An isoleucine on a β-strand, with a proline two residues along, is the landmark of this site on CheW, the purine-binding chemotaxis protein from Carboxylicivirga. The binder is a helical miniprotein of 69 residues. Every structure and every effect on binding described here comes from computer prediction, and none has been measured.

Target sequence: MMKEQMTSIISFLINNEVFAFDTLKVRSILEFDKVTLVPNTKEYLLGVINLHGNIIPIADLRVMMGVEDVVNNVDTAIIVVSDDDKTDSLIGLVVDGVKEVFDLDESEIRESVMNGNTGLVHAFSGCIHQNDEFVHIIDLKEVVQEIEK

Starting binder: SLSKKLAKLLLEIFTGFVEEYEGDKAFIRNMLDQFVAQFAEAGKKQDQEFFDEEIRKLREAFDKQFGGQ

Backbone model:
């Protein structure tokens, strides 16, 4: 019998809903603080930060998910991810707060039925039921591709 | 990979910022220097001609706004 595969995910909040993605590409979690705000044609591109000498673009995942009038507070966080397997190029994703990291059996992942996307982020690879709530799993590769488009 | 795609994204961000920025030129100069250093380092590891061109575009955006002539 083929052994089932475990994966580690990080869960976080956007507009009081729980989302998650694979931790494999997560490099760090930062407080939302000293972002240099930059006007851009893409509403979700907030600007850049300098993290230890590396310039990292910052995208607001909440805006990509269609949330209007986002609010920042002490829980607002930046999840820094790697955008490619071949390089250490980094992108920061703003969320309303980070919840937890946990392992799950991939057989627990169910088909996603998430709606409410404005057409910018629509890459849900599944969902799980955890502690009486649905956790919507985001395909991080699709998010990164949309940001770099 | 990234590096080219992310460099183009960073160039887009920098260009938009410089065009709208009305503050201290020294702040933008410092940002330019940081971007150039990062692009130059990437160029040493891969496709140097591509990154040299993107560096040229960064400097051009700065010069267009702040009169590097």
């Amino acid at each position: 019998m083929m052994k089932e595969q475990m994966t580690s995910i990080i869960s976080f909040l956007i507009n009081n809903e729980v989302f998650a993605f694979d931790t494999l590409k997560v490099r760090s979690i930062l407080e939302f603080d000293k972002v240099t705000l930059v006007p851009n044609t893409k509403e979700y591109l907030l600007g850049v930060i300098n993290l230890h000498g590396n310039i990292i673009p910052i995208a607001d995942l909440r805006v990509m998910m269609g949330v209007e009038d986002v609010v920042n507070n002490v829980d607002t966080a930046i999840i820094v991810v790697s955008d490619d397997d071949k390089t250490d190029s980094l992108i920061g994703l703003v969320v309303d707060g980070v919840k937890e990291v946990f392992d799950l059996d991939e057989s627990e992942i169910r088909e996603s039925v998430m709606n409410g996307n404005t057409g910018l982020v629509h890459a849900f690879s599944g969902c799980i039921h955890q502690n009486d709530e649905f956790v919507h799993i985001i395909d991080l590769k699709e998010v990164v591709q949309e940001i770099e488009k | 990979s990234l590096s080219k795609k992310l460099a183009k994204l960073l160039l887009e961000i920098f260009t938009g910022f410089v065009e709208e920025y009305e503050g201290d030129k020294a702040f933008i100069r410092n940002m330019l220097d940081q971007f150039v250093a990062q692009f130059a380092e990437a160029g040493k590891k891969q496709d140097q001609e591509f990154f040299d061109e993107e560096i040229r575009k960064l400097r051009e955006a700065f010069d267009k706004q702040f009169g590097g002539q």

Each round mutates the best design so far, called the incumbent. The starting binder has no reliable placement on the target, so its contacts are unknown. What does S3N+L10Y+E12Y+M31Q do to it? The modelled interaction gets weaker, and the start remains the incumbent. The variant cannot be placed either, so contacts offer no explanation, and no single mutation can be blamed.

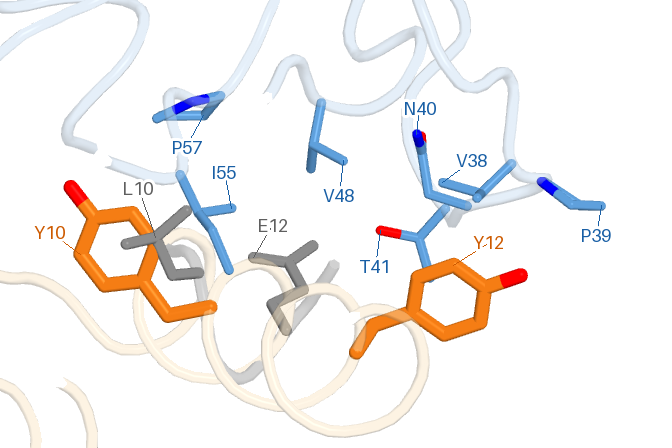
L10Y and E12Y are shown near target Val38, Thr41, Ile55 and Pro57, with old side chains gray, new ones orange and target residues blue. The close-ups each come from a single predicted structure, whose polar contacts are dashed; the text counts only contacts that most of the models share.

What happens with F35L, which replaces a phenylalanine of unknown contacts in the binder's second helix? The modelled interaction gets much stronger, and the variant becomes the incumbent. The binder now has a defined position, with Leu35 resting against target Ile55. Leucine probably fits beside this branched side chain better than a bulky, rigid ring does.

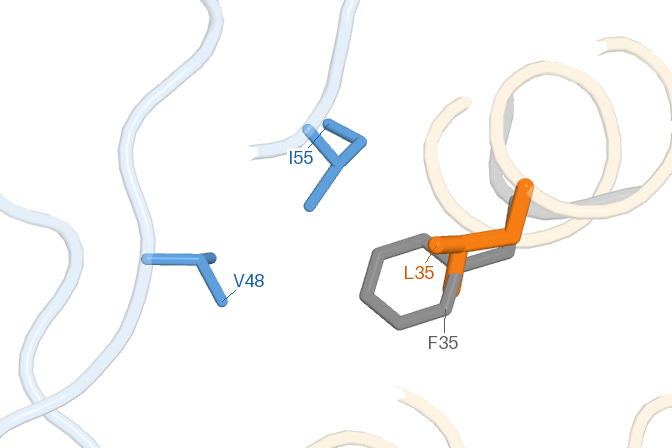
F35L is shown with target Val48 and Ile55.

One turn along, binder Gln38 lies against target Asn54 and Ile55 and hydrogen-bonds to the Ile55 backbone. How does Q38N fare? It leaves the modelled interaction far weaker. The binder's placement becomes uncertain. Asparagine keeps the amide but is one carbon shorter, so it may fail to reach the strand.

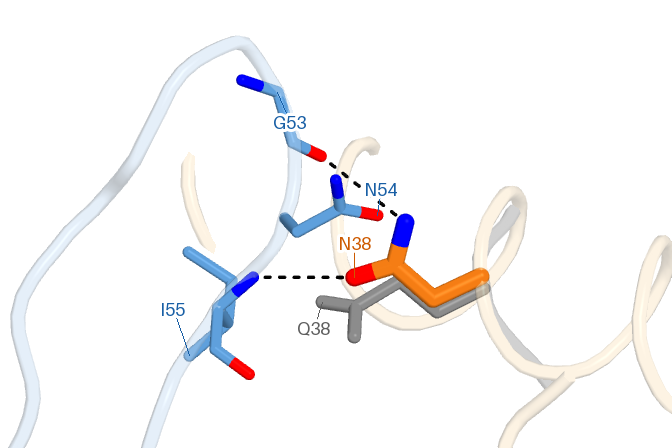
Q38N is shown with target Gly53, Asn54 and Ile55.

Glu12, in the binder's first helix, hydrogen-bonds to target Thr41. What follows from E12N? The modelled interaction is essentially unchanged, and the incumbent stays. Asn12 finds no lasting partner, and binder Gln38 stops packing against target Ile55. The bond to Thr41 seems to add little, as is common for polar contacts that compete with water.

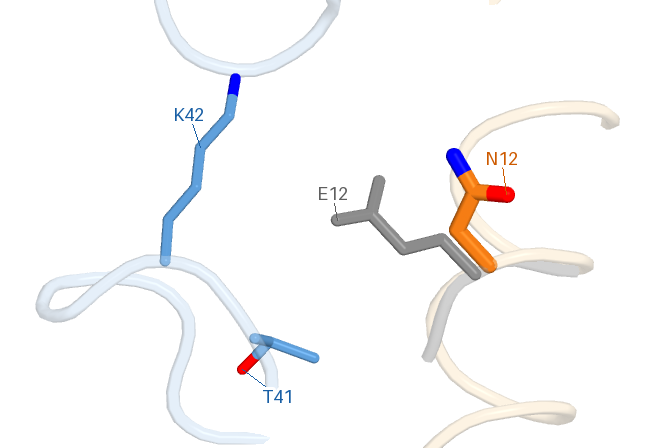
E12N is shown with target Thr41 and Lys42.

Binder Met31, in the second helix, leans on target Val48. What is the effect of M31H? A much weaker modelled interaction results, and the binder can no longer be positioned reliably. Histidine's polar ring is probably a poor substitute for a flexible, nonpolar chain beside valine.

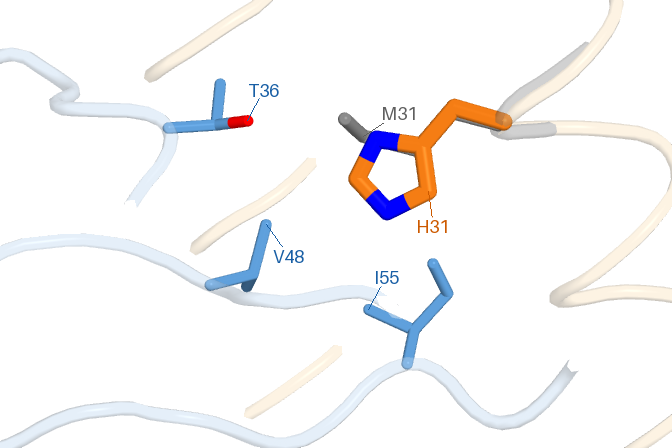
M31H, laid onto the earlier design's pose, is shown with target Thr36, Val48 and Ile55.

Binder Lys5 touches target Glu148, while binder Leu9, Leu10 and Leu35 between them cover target Leu45, Ile55 and Pro57. Where does K5R+L9K+L10M+L35E lead? The modelled interaction weakens sharply, with no dependable arrangement of the two chains. Putting charges at positions 9 and 35 against nonpolar surface is a plausible cause, though the mutations cannot be judged separately.

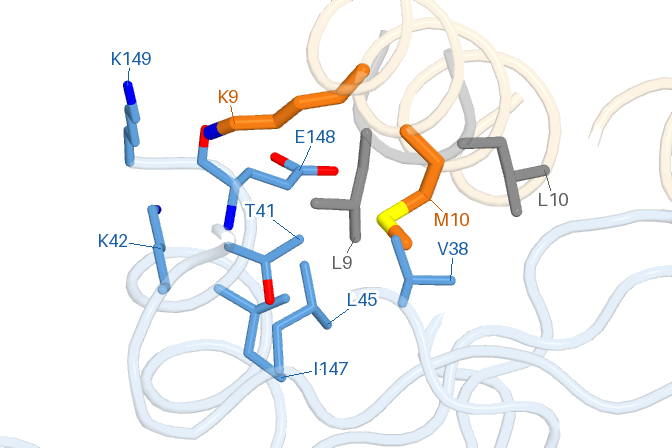
L9K and L10M are shown with target Val38, Lys42, Leu45, Ile147 and Glu148.

Binder Glu12 still has its hydrogen bond to target Thr41. What if the mutation is E12R? The modelled interaction becomes far weaker, and the pose is too uncertain to read. Since asparagine is tolerated here, losing glutamate is unlikely to be the cause. More likely, the long, positive arginine is repelled by nearby target Lys42 or crowds its loop.

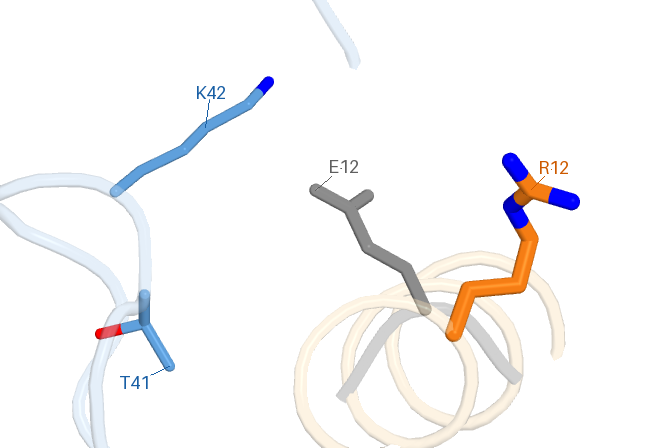
E12R is shown with target Thr41 and Lys42.

Binder Leu2 grazes target Ser89, and binder Leu6 sits against target Pro57, Ser89 and Ile91. Further along the first helix, Gly16 brushes target Pro39 and Phe17 covers target Thr36 and Val38. What comes of L2P+L6T+G16A+F17A? The modelled interaction gets stronger, and all four mutations pass into the incumbent.

Binder Pro2 lightly touches target Thr87 and Ser89. Thr6 keeps the contact with target Pro57 and hydrogen-bonds to Asp83 and Ser89, while Ala16 meets target Asn40 and Ala17 meets target Val38. Elsewhere in the binder, Glu12 gains a salt bridge to target Lys42, Gln46 reaches target Thr87, and Ser1 loses a backbone hydrogen bond to target Ser89. Threonine's hydroxyl may suit this polar edge, and alanine favors a helix more than glycine does, but the credit belongs to the set.

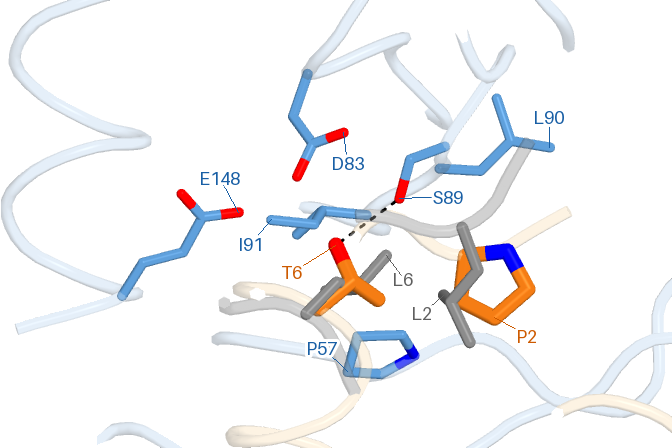
L6T and L2P are shown with target Pro57, Asp83, Ser89, Ile91 and Glu148.

Binder Leu10 nestles against target Ile55 and Pro57. How does the design respond to L10E? Its modelled interaction gets much weaker. Glu10 keeps Pro57 but loses Ile55, and binder Ser1 and Gln46 both let go of target Thr87. A carboxylate probably pays heavily for shedding water on this nonpolar patch.

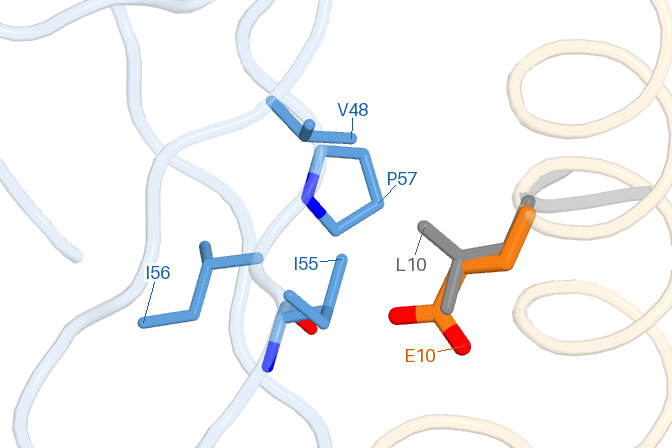
L10E is shown with target Val48, Ile55, Ile56 and Pro57.

Glu22, in the loop between the binder's helices, has no persistent contact with the target. What does E22A do? It strengthens the modelled interaction and is carried forward. Ala22 has no regular partner either, so contacts do not explain the gain. An effect on loop shape or overall charge is possible.

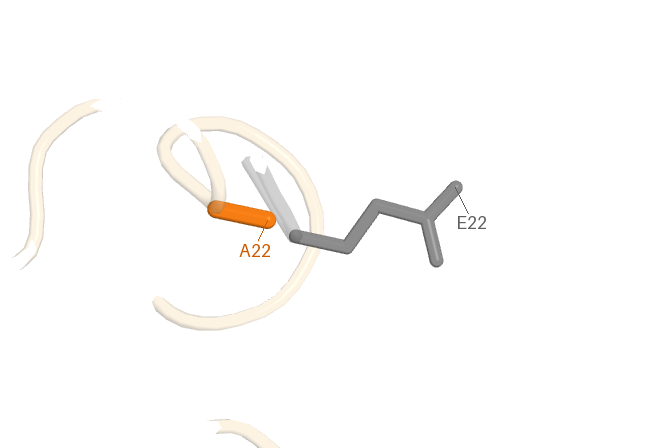
E22A is shown with no target residue close enough to be drawn.

In this incumbent, binder Glu12 forms a salt bridge with target Lys42. What is the result of E12D? The modelled interaction holds about level, so Glu12 stays. The shorter aspartate makes no consistent contact, which suggests that the salt bridge is dispensable.

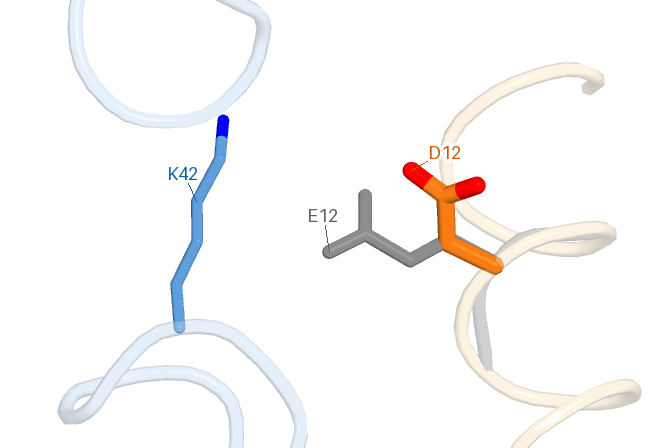
E12D is shown with target Lys42.

What about L10F, at the binder leucine that touches target Ile55 and Pro57? The modelled interaction comes out far weaker. Yet Phe10 contacts target Val48, Ile55, Ile56 and Pro57, so touching more of the target does not guarantee a better design. The ring may strain the fit, but the contacts alone do not account for the loss.

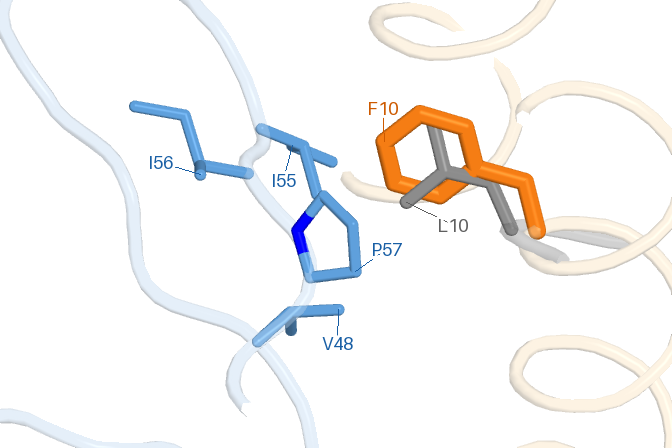
L10F is shown with target Val48, Ile55, Ile56 and Pro57.

Gln34, in the binder's second helix, hydrogen-bonds to target Asn50 and lies against Ile55. How does Q34L compare? There is little change in the modelled interaction, and the mutation is not kept. Leu34 touches target Gly53 and Ile55, so nonpolar packing may make up for the missing hydrogen bond.

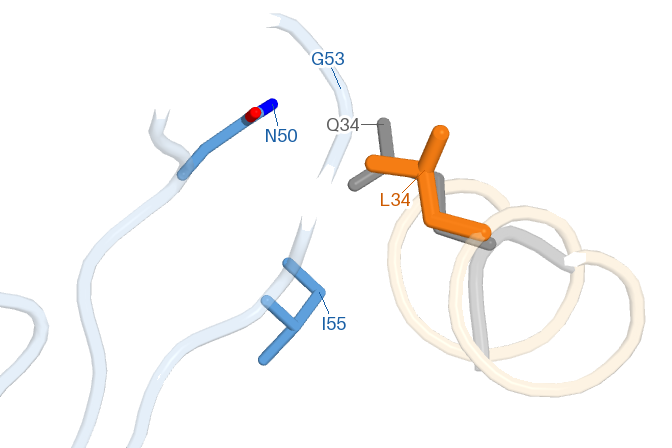
Q34L is shown with target Asn50, Gly53 and Ile55.

Binder Thr6 now touches target Pro57 and hydrogen-bonds to Asp83, Ser89 and Glu148. Binder Thr15 has no stable contact, Phe27 rests on target Thr36, and Gln34 meets target Asn50 and Ile55. What does T6Q+T15P+F27L+Q34L bring? The modelled interaction stays about as strong, and the incumbent stands.

Gln6 keeps target Pro57 and bonds to Ser89 and the Leu90 backbone. Binder Pro15 and Leu27 lack lasting contacts, and Leu34 again meets target Gly53 and Ile55. Binder Met31 gains target Val48, while binder Ser3, Leu10 and Ile13 lose contacts with target Ser89, Ile55 and Gly47, respectively. Proline usually disturbs a helix, so gains and losses may be cancelling.

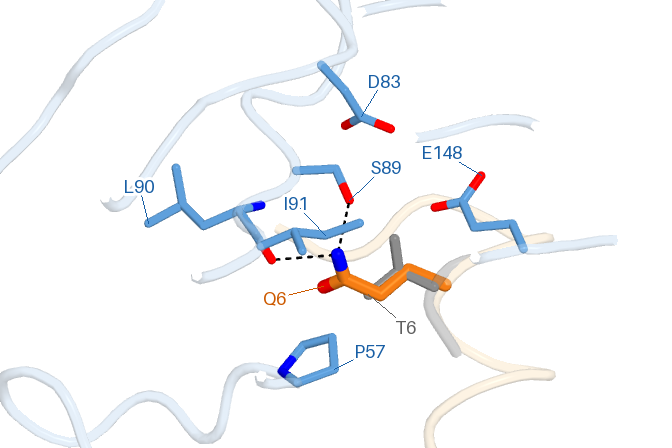
T6Q is shown with target Pro57, Asp83, Ser89, Leu90 and Glu148.

Binder Leu10 remains against target Ile55 and Pro57. What happens with L10Y alone? The modelled interaction is much the same, and leucine is retained. Tyr10 touches both residues and hydrogen-bonds to the Ile55 backbone. Binder Thr6 leaves target Pro57 and loses its bonds to Asp83 and Glu148, resting against Glu148 instead. Given the phenylalanine result, the hydroxyl's bond may repay the cost of fitting a ring here.

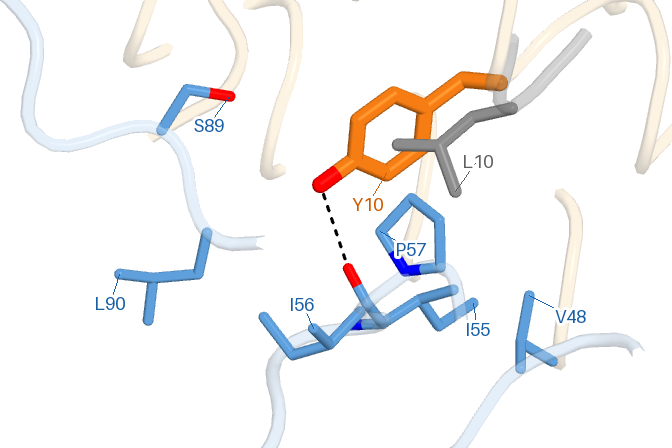
L10Y is shown with target Val48, Ile55, Pro57 and Ser89.

Binder Gln38 contacts target Asn54 and Ile55, bonding to the latter's backbone. What does Q38L do? The modelled interaction gets weaker. Leu38 only skims those residues, and its side chain cannot hydrogen-bond. Together with Q38N, this suggests that the position needs both glutamine's amide and its reach.

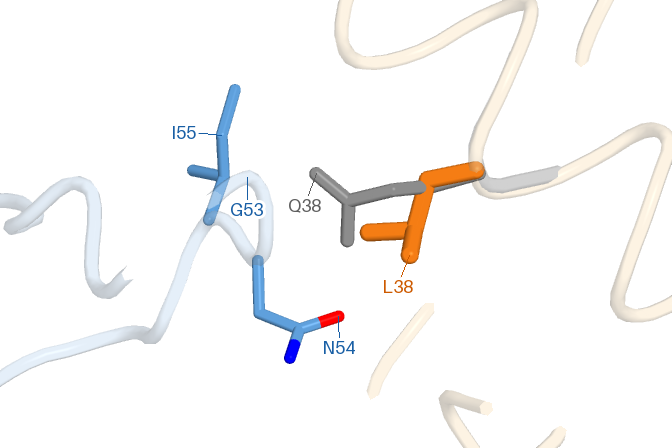
Q38L is shown with target Gly53, Asn54 and Ile55.

At the binder's tip, Ser1 pairs backbone to backbone with target Thr87. How does S1Q turn out? No real difference appears in the modelled interaction, and Ser1 stays. Gln1 makes only glancing contact with target Asp88 and Ser89, so the pairing at this probably mobile end seems to matter little.

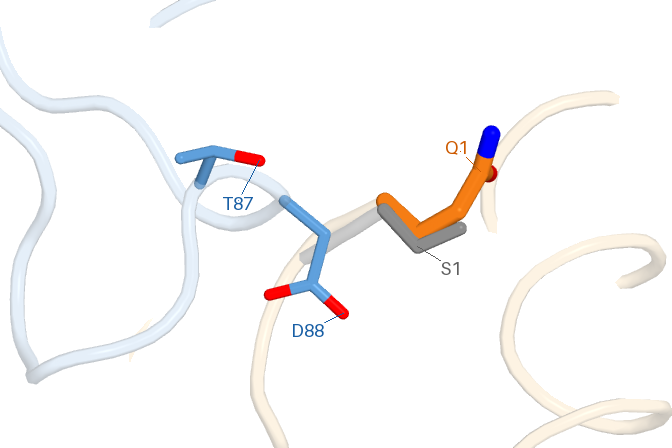
S1Q is shown with target Thr87 and Asp88.

Glu20, late in the binder's first helix, lies against target Pro39. What follows from E20W? The modelled interaction is about equal, leaving the incumbent in place. Trp20 rests on the same proline and finds no further partner, so much of its larger surface probably goes unused.

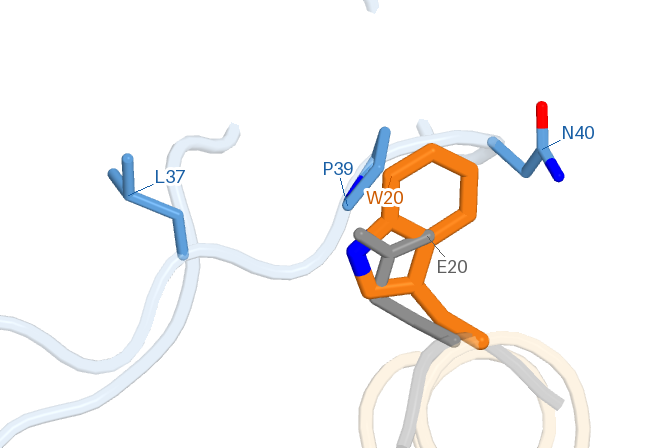
E20W is shown with target Leu37, Pro39 and Asn40.

Binder Thr6 sits on target Pro57 and bonds to Asp83, Ser89 and Glu148. What does T6Q do by itself? It leaves the modelled interaction roughly where it is, and threonine is kept. Gln6 holds on to Pro57 and bonds to target Ser89 and the Leu90 backbone, while binder Leu10 loses target Ile55. This edge apparently accepts more than one hydrogen-bond arrangement.

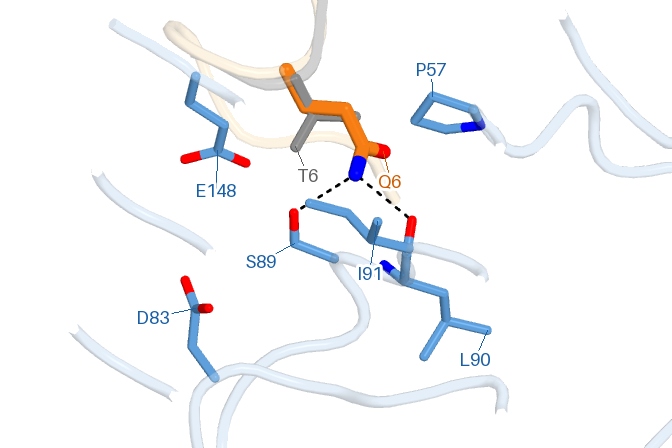
T6Q is shown with target Pro57, Asp83, Ser89, Leu90 and Glu148.

The best design overall carries L2P+L6T+G16A+F17A+E22A+F35L. Its modelled interaction is far stronger than the start's, and its interface is predicted with confidence.

Final binder: SPSKKTAKLLLEIFTAAVEEYAGDKAFIRNMLDQLVAQFAEAGKKQDQEFFDEEIRKLREAFDKQFGGQ

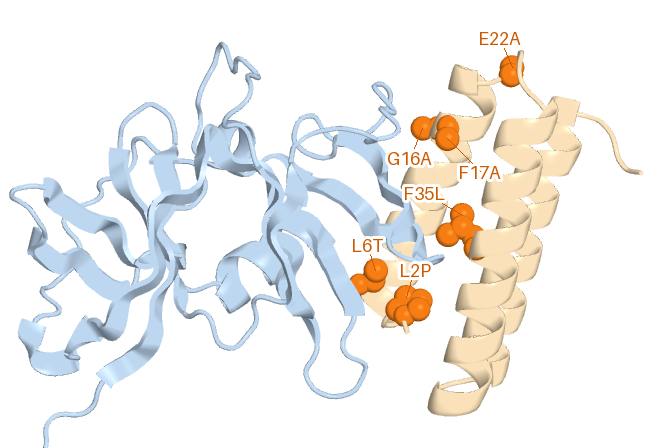
The whole final complex is shown with the target pale blue, the binder pale orange and the side chains that differ from the start as orange spheres.

The predictions favor a binder that covers the target's nonpolar patch around Val48, Ile55 and Pro57 with aliphatic side chains. Binder Leu35 and Leu10 have the clearest support, and methionine is preferred to histidine at 31. Binder Leu9 and Ile13 share this surface, though neither is tested alone. Beside the patch, the predictions favor glutamine at 38, long and polar enough to bond to the backbone of target Ile55. At binder position 6, threonine and glutamine serve about equally, each touching target Pro57 and bonding to Ser89.

Binder positions 1, 20 and 34 tolerate the replacements tried, position 12 accepts an acid or a small amide, and alanine is preferred to glutamate at loop position 22. For predicted binding, the things to avoid are charges facing the nonpolar patch, arginine at 12 near target Lys42, a shorter or nonpolar side chain at 38, and phenylalanine at 10 or 35, although tyrosine is tolerated at 10.